Engineer: What is the starting design, and how does it sit on its target, a DsrE family protein from the TACK group?

The target sequence is: MAKLLFVIMDDPNNLSESIRAAHALHYAVELKKEGHEVYVYFDGLGTKIPISESPYKGLRPAYERALKEEIILGACGYCASPPHLNIRDKLINSIKLIGDEEHHYAFIDLINGGFQIIIS

The starting nanobody is: QVKLEESGGGSVQAGGSLRLSCAASGHSSIYLFMGWFRQVPGKEREGVARIRLYDGKTWYADSVRDRFTISQDNAKNTVYLQMNSLKLEDTAIYYCTLGIREVPEGPEDVDVWGQGTQVTVSS

The predicted pose of the binder on its target:
């Protein structure tokens, strides 16, 4: 059994990146269903995924499947905050925010706890 | 879903001891920190003790340092809070907590809360 964190940084407003994000979500769901411990974290421009429209129609269904599997850990509170994306108010009703205006989520404890990090 | 079940609360005379237990059910390796907060009615919840589950490193609030000890039994997914030399000001509802990161500042950094168990210290 593996312990996996998928860090999805793909911009949902870009077609190519949306396709990558949708595949990452698909792989995360597949691995969860195979009995692995899997979580998904949205970071960078990927922080927009829970609330954004996308030119790729497959992204929303992929996100919704990950929600249904209860593997969505959260989104970056730092990236969501001013002066960055400034979308905190839009996100907080949809997804947990991890980190704050001054701090990213640091992954060192995940590594020491045996997690593998997969970045898309 | 992760669920926290606290036990061991109750009434005790000042200077006495109590041991709180918290068992986590449901698989949850992402929650790398387990600990205790407490709340006196009308006040904010405050951190009491925390343990980093992968190596056992501990943190304590100054008000309980040297009187309280947090420990873990990883085989049972359980943490304990041994509370010695209890004082009247230790009277509170004690909440077991889980966290995904080490942020000791406040209750907004807690990811999962237990239901709480009452500890009452009398003179």
């Amino acid at each position: 059994m593996a312990k996996l964190l998928f860090v999805i940084m793909d911009d949902p407003n870009n077609l190519s990146e949306s396709i990558r994000a949708a595949h990452a979500l698909h792989y995360a769901v597949e691995l969860k269903k195979e009995g692995h411990e899997v979580y998904v974290y949205f970071d960078g421009l990927g922080t927009k995924i829970p609330i954004s429209e996308s030119p790729y129609k497959g992204l929303r269904p992929a996100y919704e499947r990950a929600l249904k599997e209860e593997i969505i850990l959260g989104a970056c509170g730092y990236c969501a905050s001013p002066p960055h994306l400034n979308i905190r108010d839009k996100l907080i009703n949809s997804i947990k925010l991890i980190g704050d205006e001054e701090h990213h989520y640091a992954f060192i404890d995940l590594i020491n706890g045996g997690f593998q990090i997969i970045i898309s | 879903q992760v669920k926290l079940e606290e036990s061991g609360g109750g009434s005790v005379q000042a200077g006495g001891s109590l041991r709180l237990s918290c068992a986590a059910s449901g698989h949850s390796s992402i929650y790398l920190f387990m600990g205790w907060f407490r709340q006196v009615p009308g006040k904010e919840r405050e951190g009491v003790a925390r343990i980093r589950l992968y190596d056992g490193k501990t943190w304590y609030a100054d008000s309980v340092r040297d009187r309280f000890t947090i420990s873990q039994d990883n085989a049972k997914n359980t943490v304990y809070l041994q509370m010695n030399s209890l004082k009247l000001e230790d009277t509170a509802i004690y909440y077991c907590t889980l966290g995904i990161r080490e942020v000791p500042e406040g209750p907004e950094d807690v990811d999962v809360w237990g239901q709480g168990t009452q500890v009452t210290v009398s003179s």

Analyst: Every structure and outcome here is computed, and no affinity is measured. Numbering runs sequentially along each chain, without an antibody scheme.

In the binder's CDR1, H27 and S29 hydrogen-bond to target E37, I30 rests against target Y39, L73 and F115, and L32 and F33 lie by target D109. CDR2 reaches the same aspartate through R52 and Y54. In CDR3, I100 meets target L73 and I98, R101 touches target Y105, E102 sits near the like charge of target D109, and D111 pairs with target K96. This design is the initial parent sequence, which any improvement replaces.

Engineer: If the parent sequence acquires Y to R at position 54, which way would binding move?

Analyst: Downward, the model predicts. The tyrosine hydrogen-bonds to target D109 and lies against it, N112 and G113. Arginine keeps only N112, although its charge might seem suited to an aspartate. Elsewhere, binder I100 gains target Y105, while the binder's own D109 comes near the like-charged target D100. The flat ring probably fits this helical surface better.

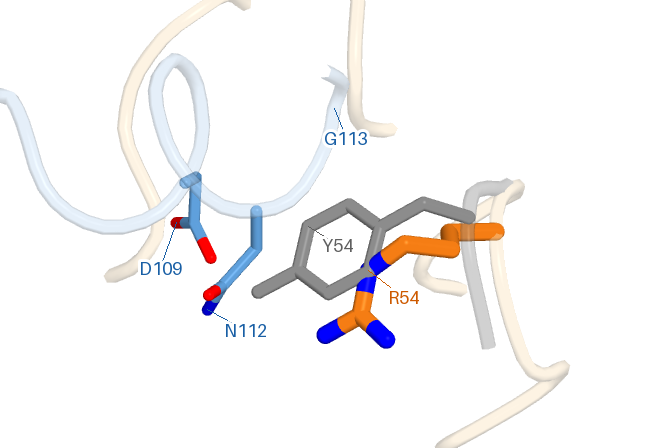
Y to R at position 54 beside target D109, N112 and G113, with the old side chain gray, the new one orange and target residues blue. Only one of the repeated predictions is pictured each time, with dashes for its possible hydrogen bonds; only those that persist from model to model count as bonds in the text.

Engineer: Is F to N at position 33 likely to strengthen binding?

Analyst: No, predicted binding weakens sharply. The CDR1 phenylalanine leans against target D109, and with asparagine the complex has no reliable placement. A small polar group may fail to fill the ring's space.

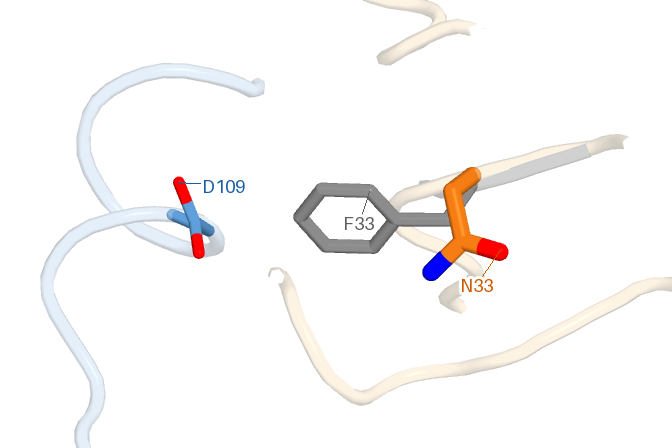
F to N at position 33, overlaid on the parent's pose, with target D109.

Engineer: Is the variant with I to L at position 100 predicted to bind more strongly?

Analyst: No, it appears to bind far more weakly. Isoleucine nestles against target L73 and I98, whereas the leucine variant cannot be positioned with confidence. Both are hydrophobic and equal in size, differing in branching, so the contacts do not explain a loss this large.

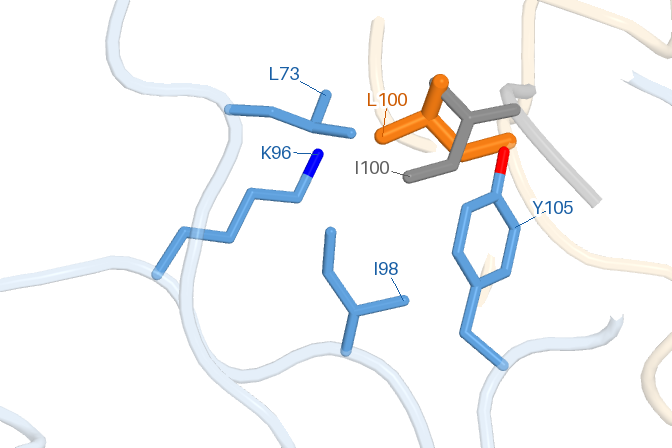
I to L at position 100, with target L73, K96, I98 and Y105.

Engineer: Up, down or flat: what does I to Q at position 100 do?

Analyst: Down, and steeply, in the prediction. No dependable binding arrangement emerges. The isoleucine's partners, target L73 and I98, have no side-chain groups to hydrogen-bond with an amide, which may count against glutamine.

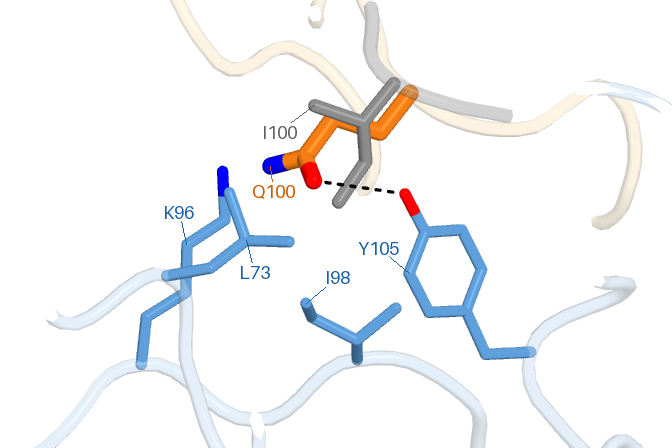
I to Q at position 100, with target L73, K96, I98 and Y105.

Engineer: Is R to N at position 52 tolerated without loss of affinity?

Analyst: No, much of the predicted affinity is lost. Arginine forms a salt bridge with target D109, and with asparagine the docking becomes uncertain. The shorter, neutral side chain presumably lacks both the reach and the charge for that pairing.

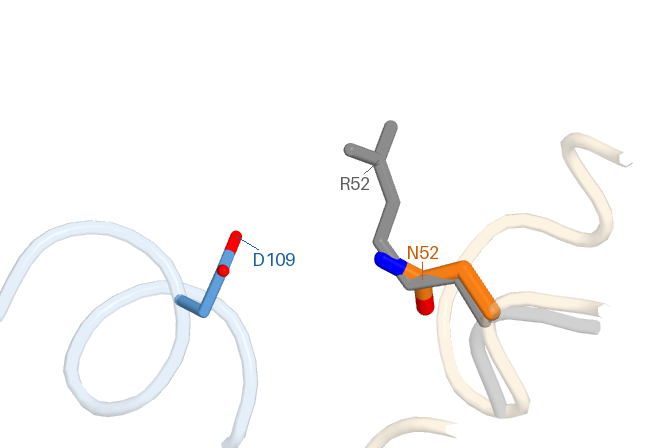
R to N at position 52, with target D109.

Engineer: If we introduce I to Y at position 30, should we expect improvement?

Analyst: No, expect a large decline. Isoleucine fits among target Y39, L73 and F115, while the tyrosine variant has no convincing placement. A long ring with a polar tip may crowd this hydrophobic patch.

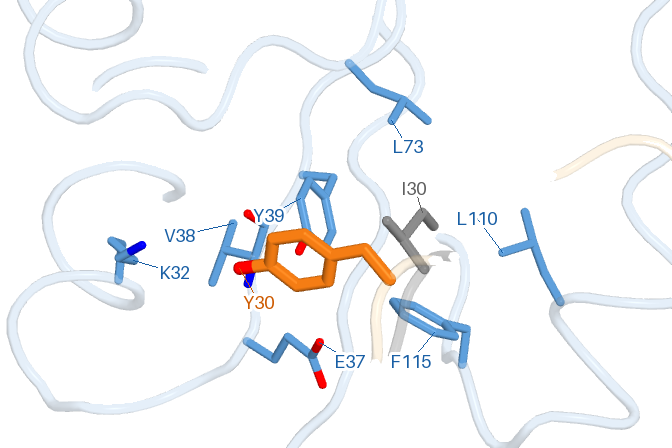
I to Y at position 30, overlaid on the parent's pose, with target residues including Y39, L73, L110 and F115.

Engineer: Suppose the parent sequence takes D to G at position 111. Where does binding go?

Analyst: Downward, by the prediction. The CDR3 aspartate makes a salt bridge with target K96, which glycine only grazes. Binder Q1 gains a hydrogen bond to target E70 and I100 reaches target Y105, but binder Y54 loses target G113. The gains apparently do not repay the missing charge pair, and glycine may also loosen the loop.

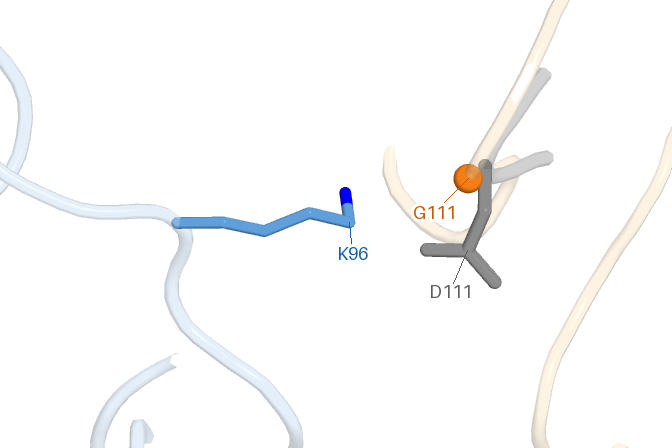
D to G at position 111, with target K96.

Engineer: Is S to N at position 29 likely to tighten binding?

Analyst: No, computed binding is far weaker. Serine hydrogen-bonds to target E37 through side chain and backbone, and touches target K3 and F115. Asparagine leaves the pose unresolved. It can hydrogen-bond too, so its extra bulk is a plausible cause.

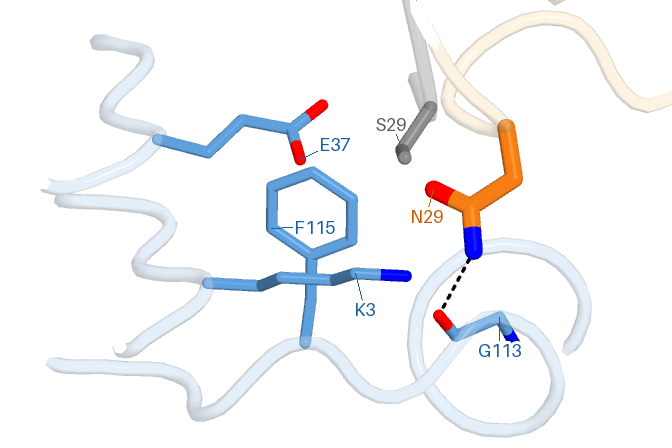
S to N at position 29, with target K3, E37, G113 and F115.

Engineer: Is the variant with L to T at position 53 predicted to bind more strongly?

Analyst: Yes, it appears to bind more strongly. Neither residue at this CDR2 position makes lasting contact with the target, though binder H27 now rests against target Y39. The smaller, more polar threonine may act indirectly on how the loops settle, but the contacts give no clear mechanism. The parent sequence now carries T53.

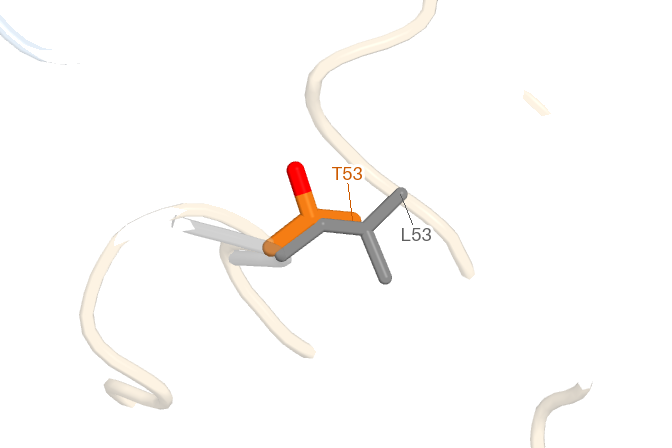
L to T at position 53, with no target residue near enough to draw.

Engineer: Up, down or flat for L to F at position 32?

Analyst: Down, by a wide predicted margin. Leucine lies against target D109 and L110, and phenylalanine yields no trustworthy complex. The rigid ring stays hydrophobic but may be too broad here.

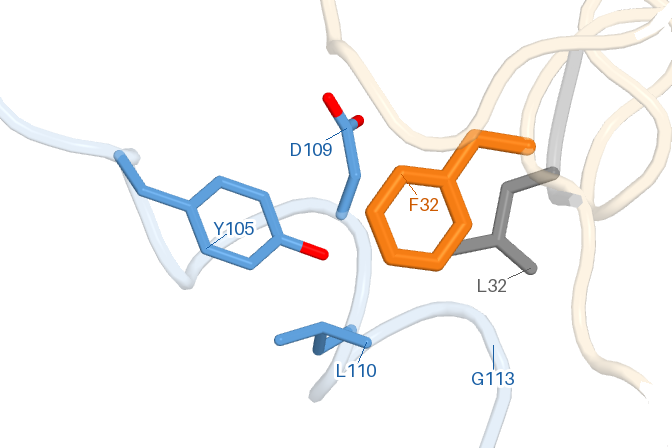
L to F at position 32, overlaid on the parent's pose, with target Y105, D109, L110 and G113.

Engineer: With T53 present, is I to L at position 100 tolerated?

Analyst: Yes, and predicted affinity even improves. In this parent, isoleucine touches target L73, I98 and Y105, and leucine keeps them all. Its branching may fit a little differently, but the contacts do not explain the gain. The same change fares very badly alongside L53, so its predicted effect depends on the background. The parent sequence now has T53 and L100.

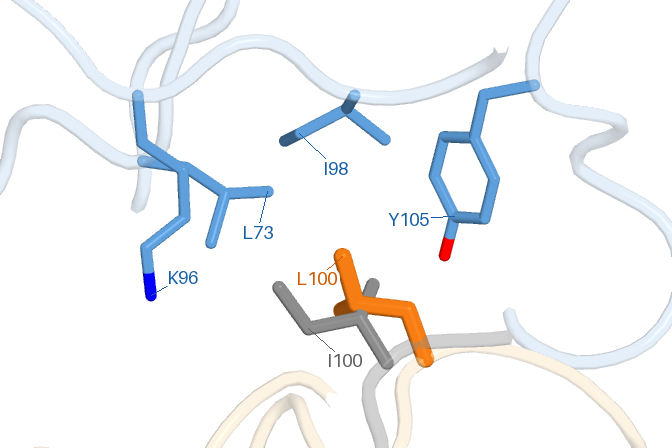
I to L at position 100, with target L73, K96, I98 and Y105.

Engineer: Should we expect F to A at position 33 to improve the binder?

Analyst: No, expect a steep decline. The ring that lies against target D109 shrinks to a methyl group, and the model cannot settle on a pose. With both alanine and asparagine failing, lost bulk is a likelier explanation than polarity alone.

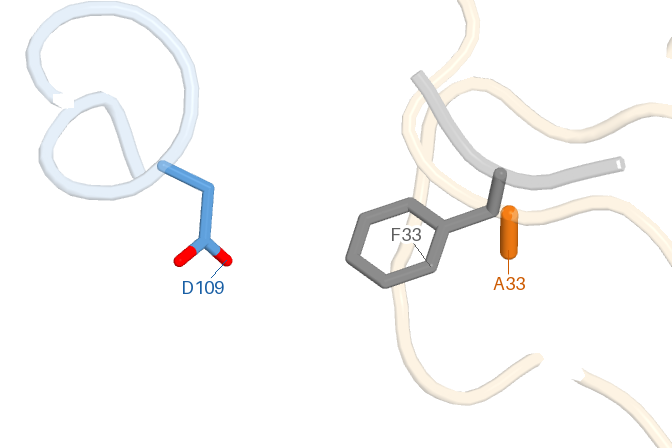
F to A at position 33, with target D109.

Engineer: If the parent sequence acquires S to D at position 28, which way would binding move?

Analyst: Far downward, the model suggests. Serine only brushes target Y39, yet aspartate leaves no credible docking. Repulsion from nearby target E37 or a disturbed CDR1 shape is possible, though that faint contact cannot settle the cause.

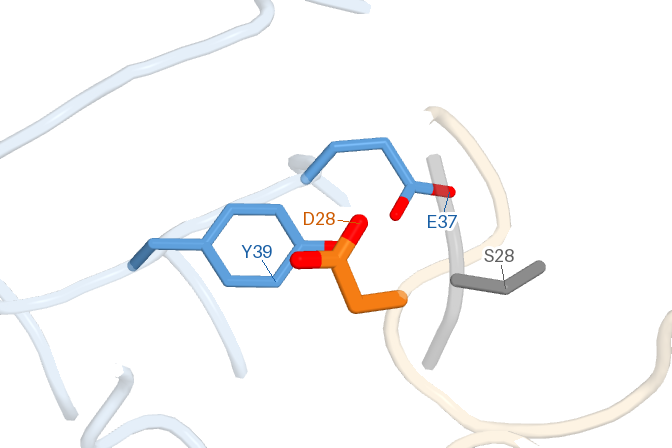
S to D at position 28, overlaid on the parent's pose, with target E37 and Y39.

Engineer: Is Y to R at position 54 likely to strengthen binding in this parent sequence?

Analyst: No, predicted binding falls heavily. Tyrosine still hydrogen-bonds to target D109 and covers N112 and G113, while arginine now leaves the whole placement in doubt. In both backgrounds, positive charge seems a poor substitute for the ring.

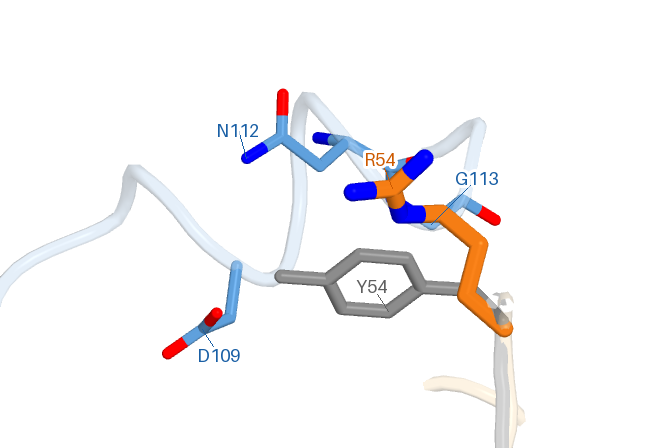
Y to R at position 54, overlaid on the parent's pose, with target D109, N112 and G113.

Engineer: Is the variant with Y to Q at position 54 predicted to bind more strongly?

Analyst: No, it appears much weaker, with no well-defined pose. Glutamine could in principle hydrogen-bond to target D109, but like arginine it lacks the aromatic face that tyrosine lays over target N112 and G113. That face probably matters.

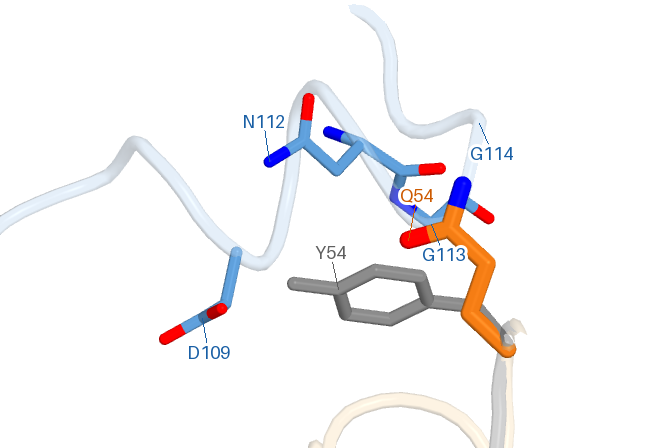
Y to Q at position 54, overlaid on the parent's pose, with target D109, N112, G113 and G114.

Engineer: Which design comes out best overall?

Analyst: The one with L to T at position 53 and I to L at position 100. It is predicted to bind far better than the start, though its modelled interface is only moderately confident.

Its sequence is: QVKLEESGGGSVQAGGSLRLSCAASGHSSIYLFMGWFRQVPGKEREGVARIRTYDGKTWYADSVRDRFTISQDNAKNTVYLQMNSLKLEDTAIYYCTLGLREVPEGPEDVDVWGQGTQVTVSS

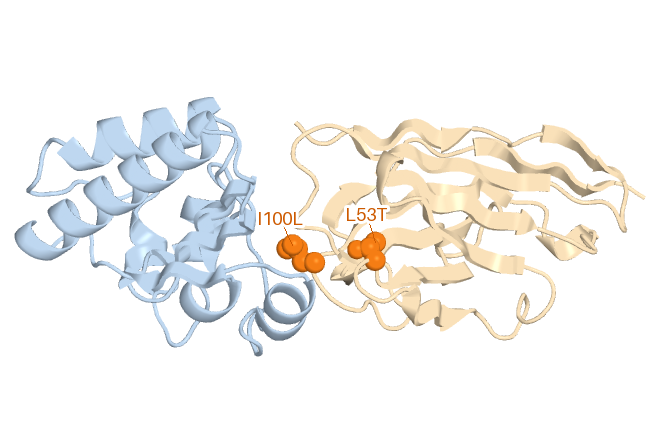
The final complex, with the target pale blue, the binder pale orange and the side chains that differ from the start as orange spheres.

Engineer: What does this target want from a binder?

Analyst: The predictions favor moderately sized hydrophobic side chains on its nonpolar patches. Binder I30 meets target Y39, L73, L110 and F115, L32 meets target D109 and L110, and L100 meets target L73, I98 and Y105. Around target D109 they favor binder rings, F33 and Y54, the latter supplying a hydrogen bond. By target E37 and Y39 they favor the binder's small, hydrogen-bonding S29, with H27 making further bonds alongside.

Binder R52 and D111 fare better than the neutral replacements tried, although their starting salt bridges are not evident in the final model, where D111 reaches target K96 through a backbone hydrogen bond. Threonine is favored at 53, outside the interface, and leucine at 100 only in its company.

On the binder, the predictions argue against larger rings at 30 and 32, smaller residues at 33, asparagine at 29, aspartate at 28, glutamine at 100, and flexible polar side chains in place of Y54.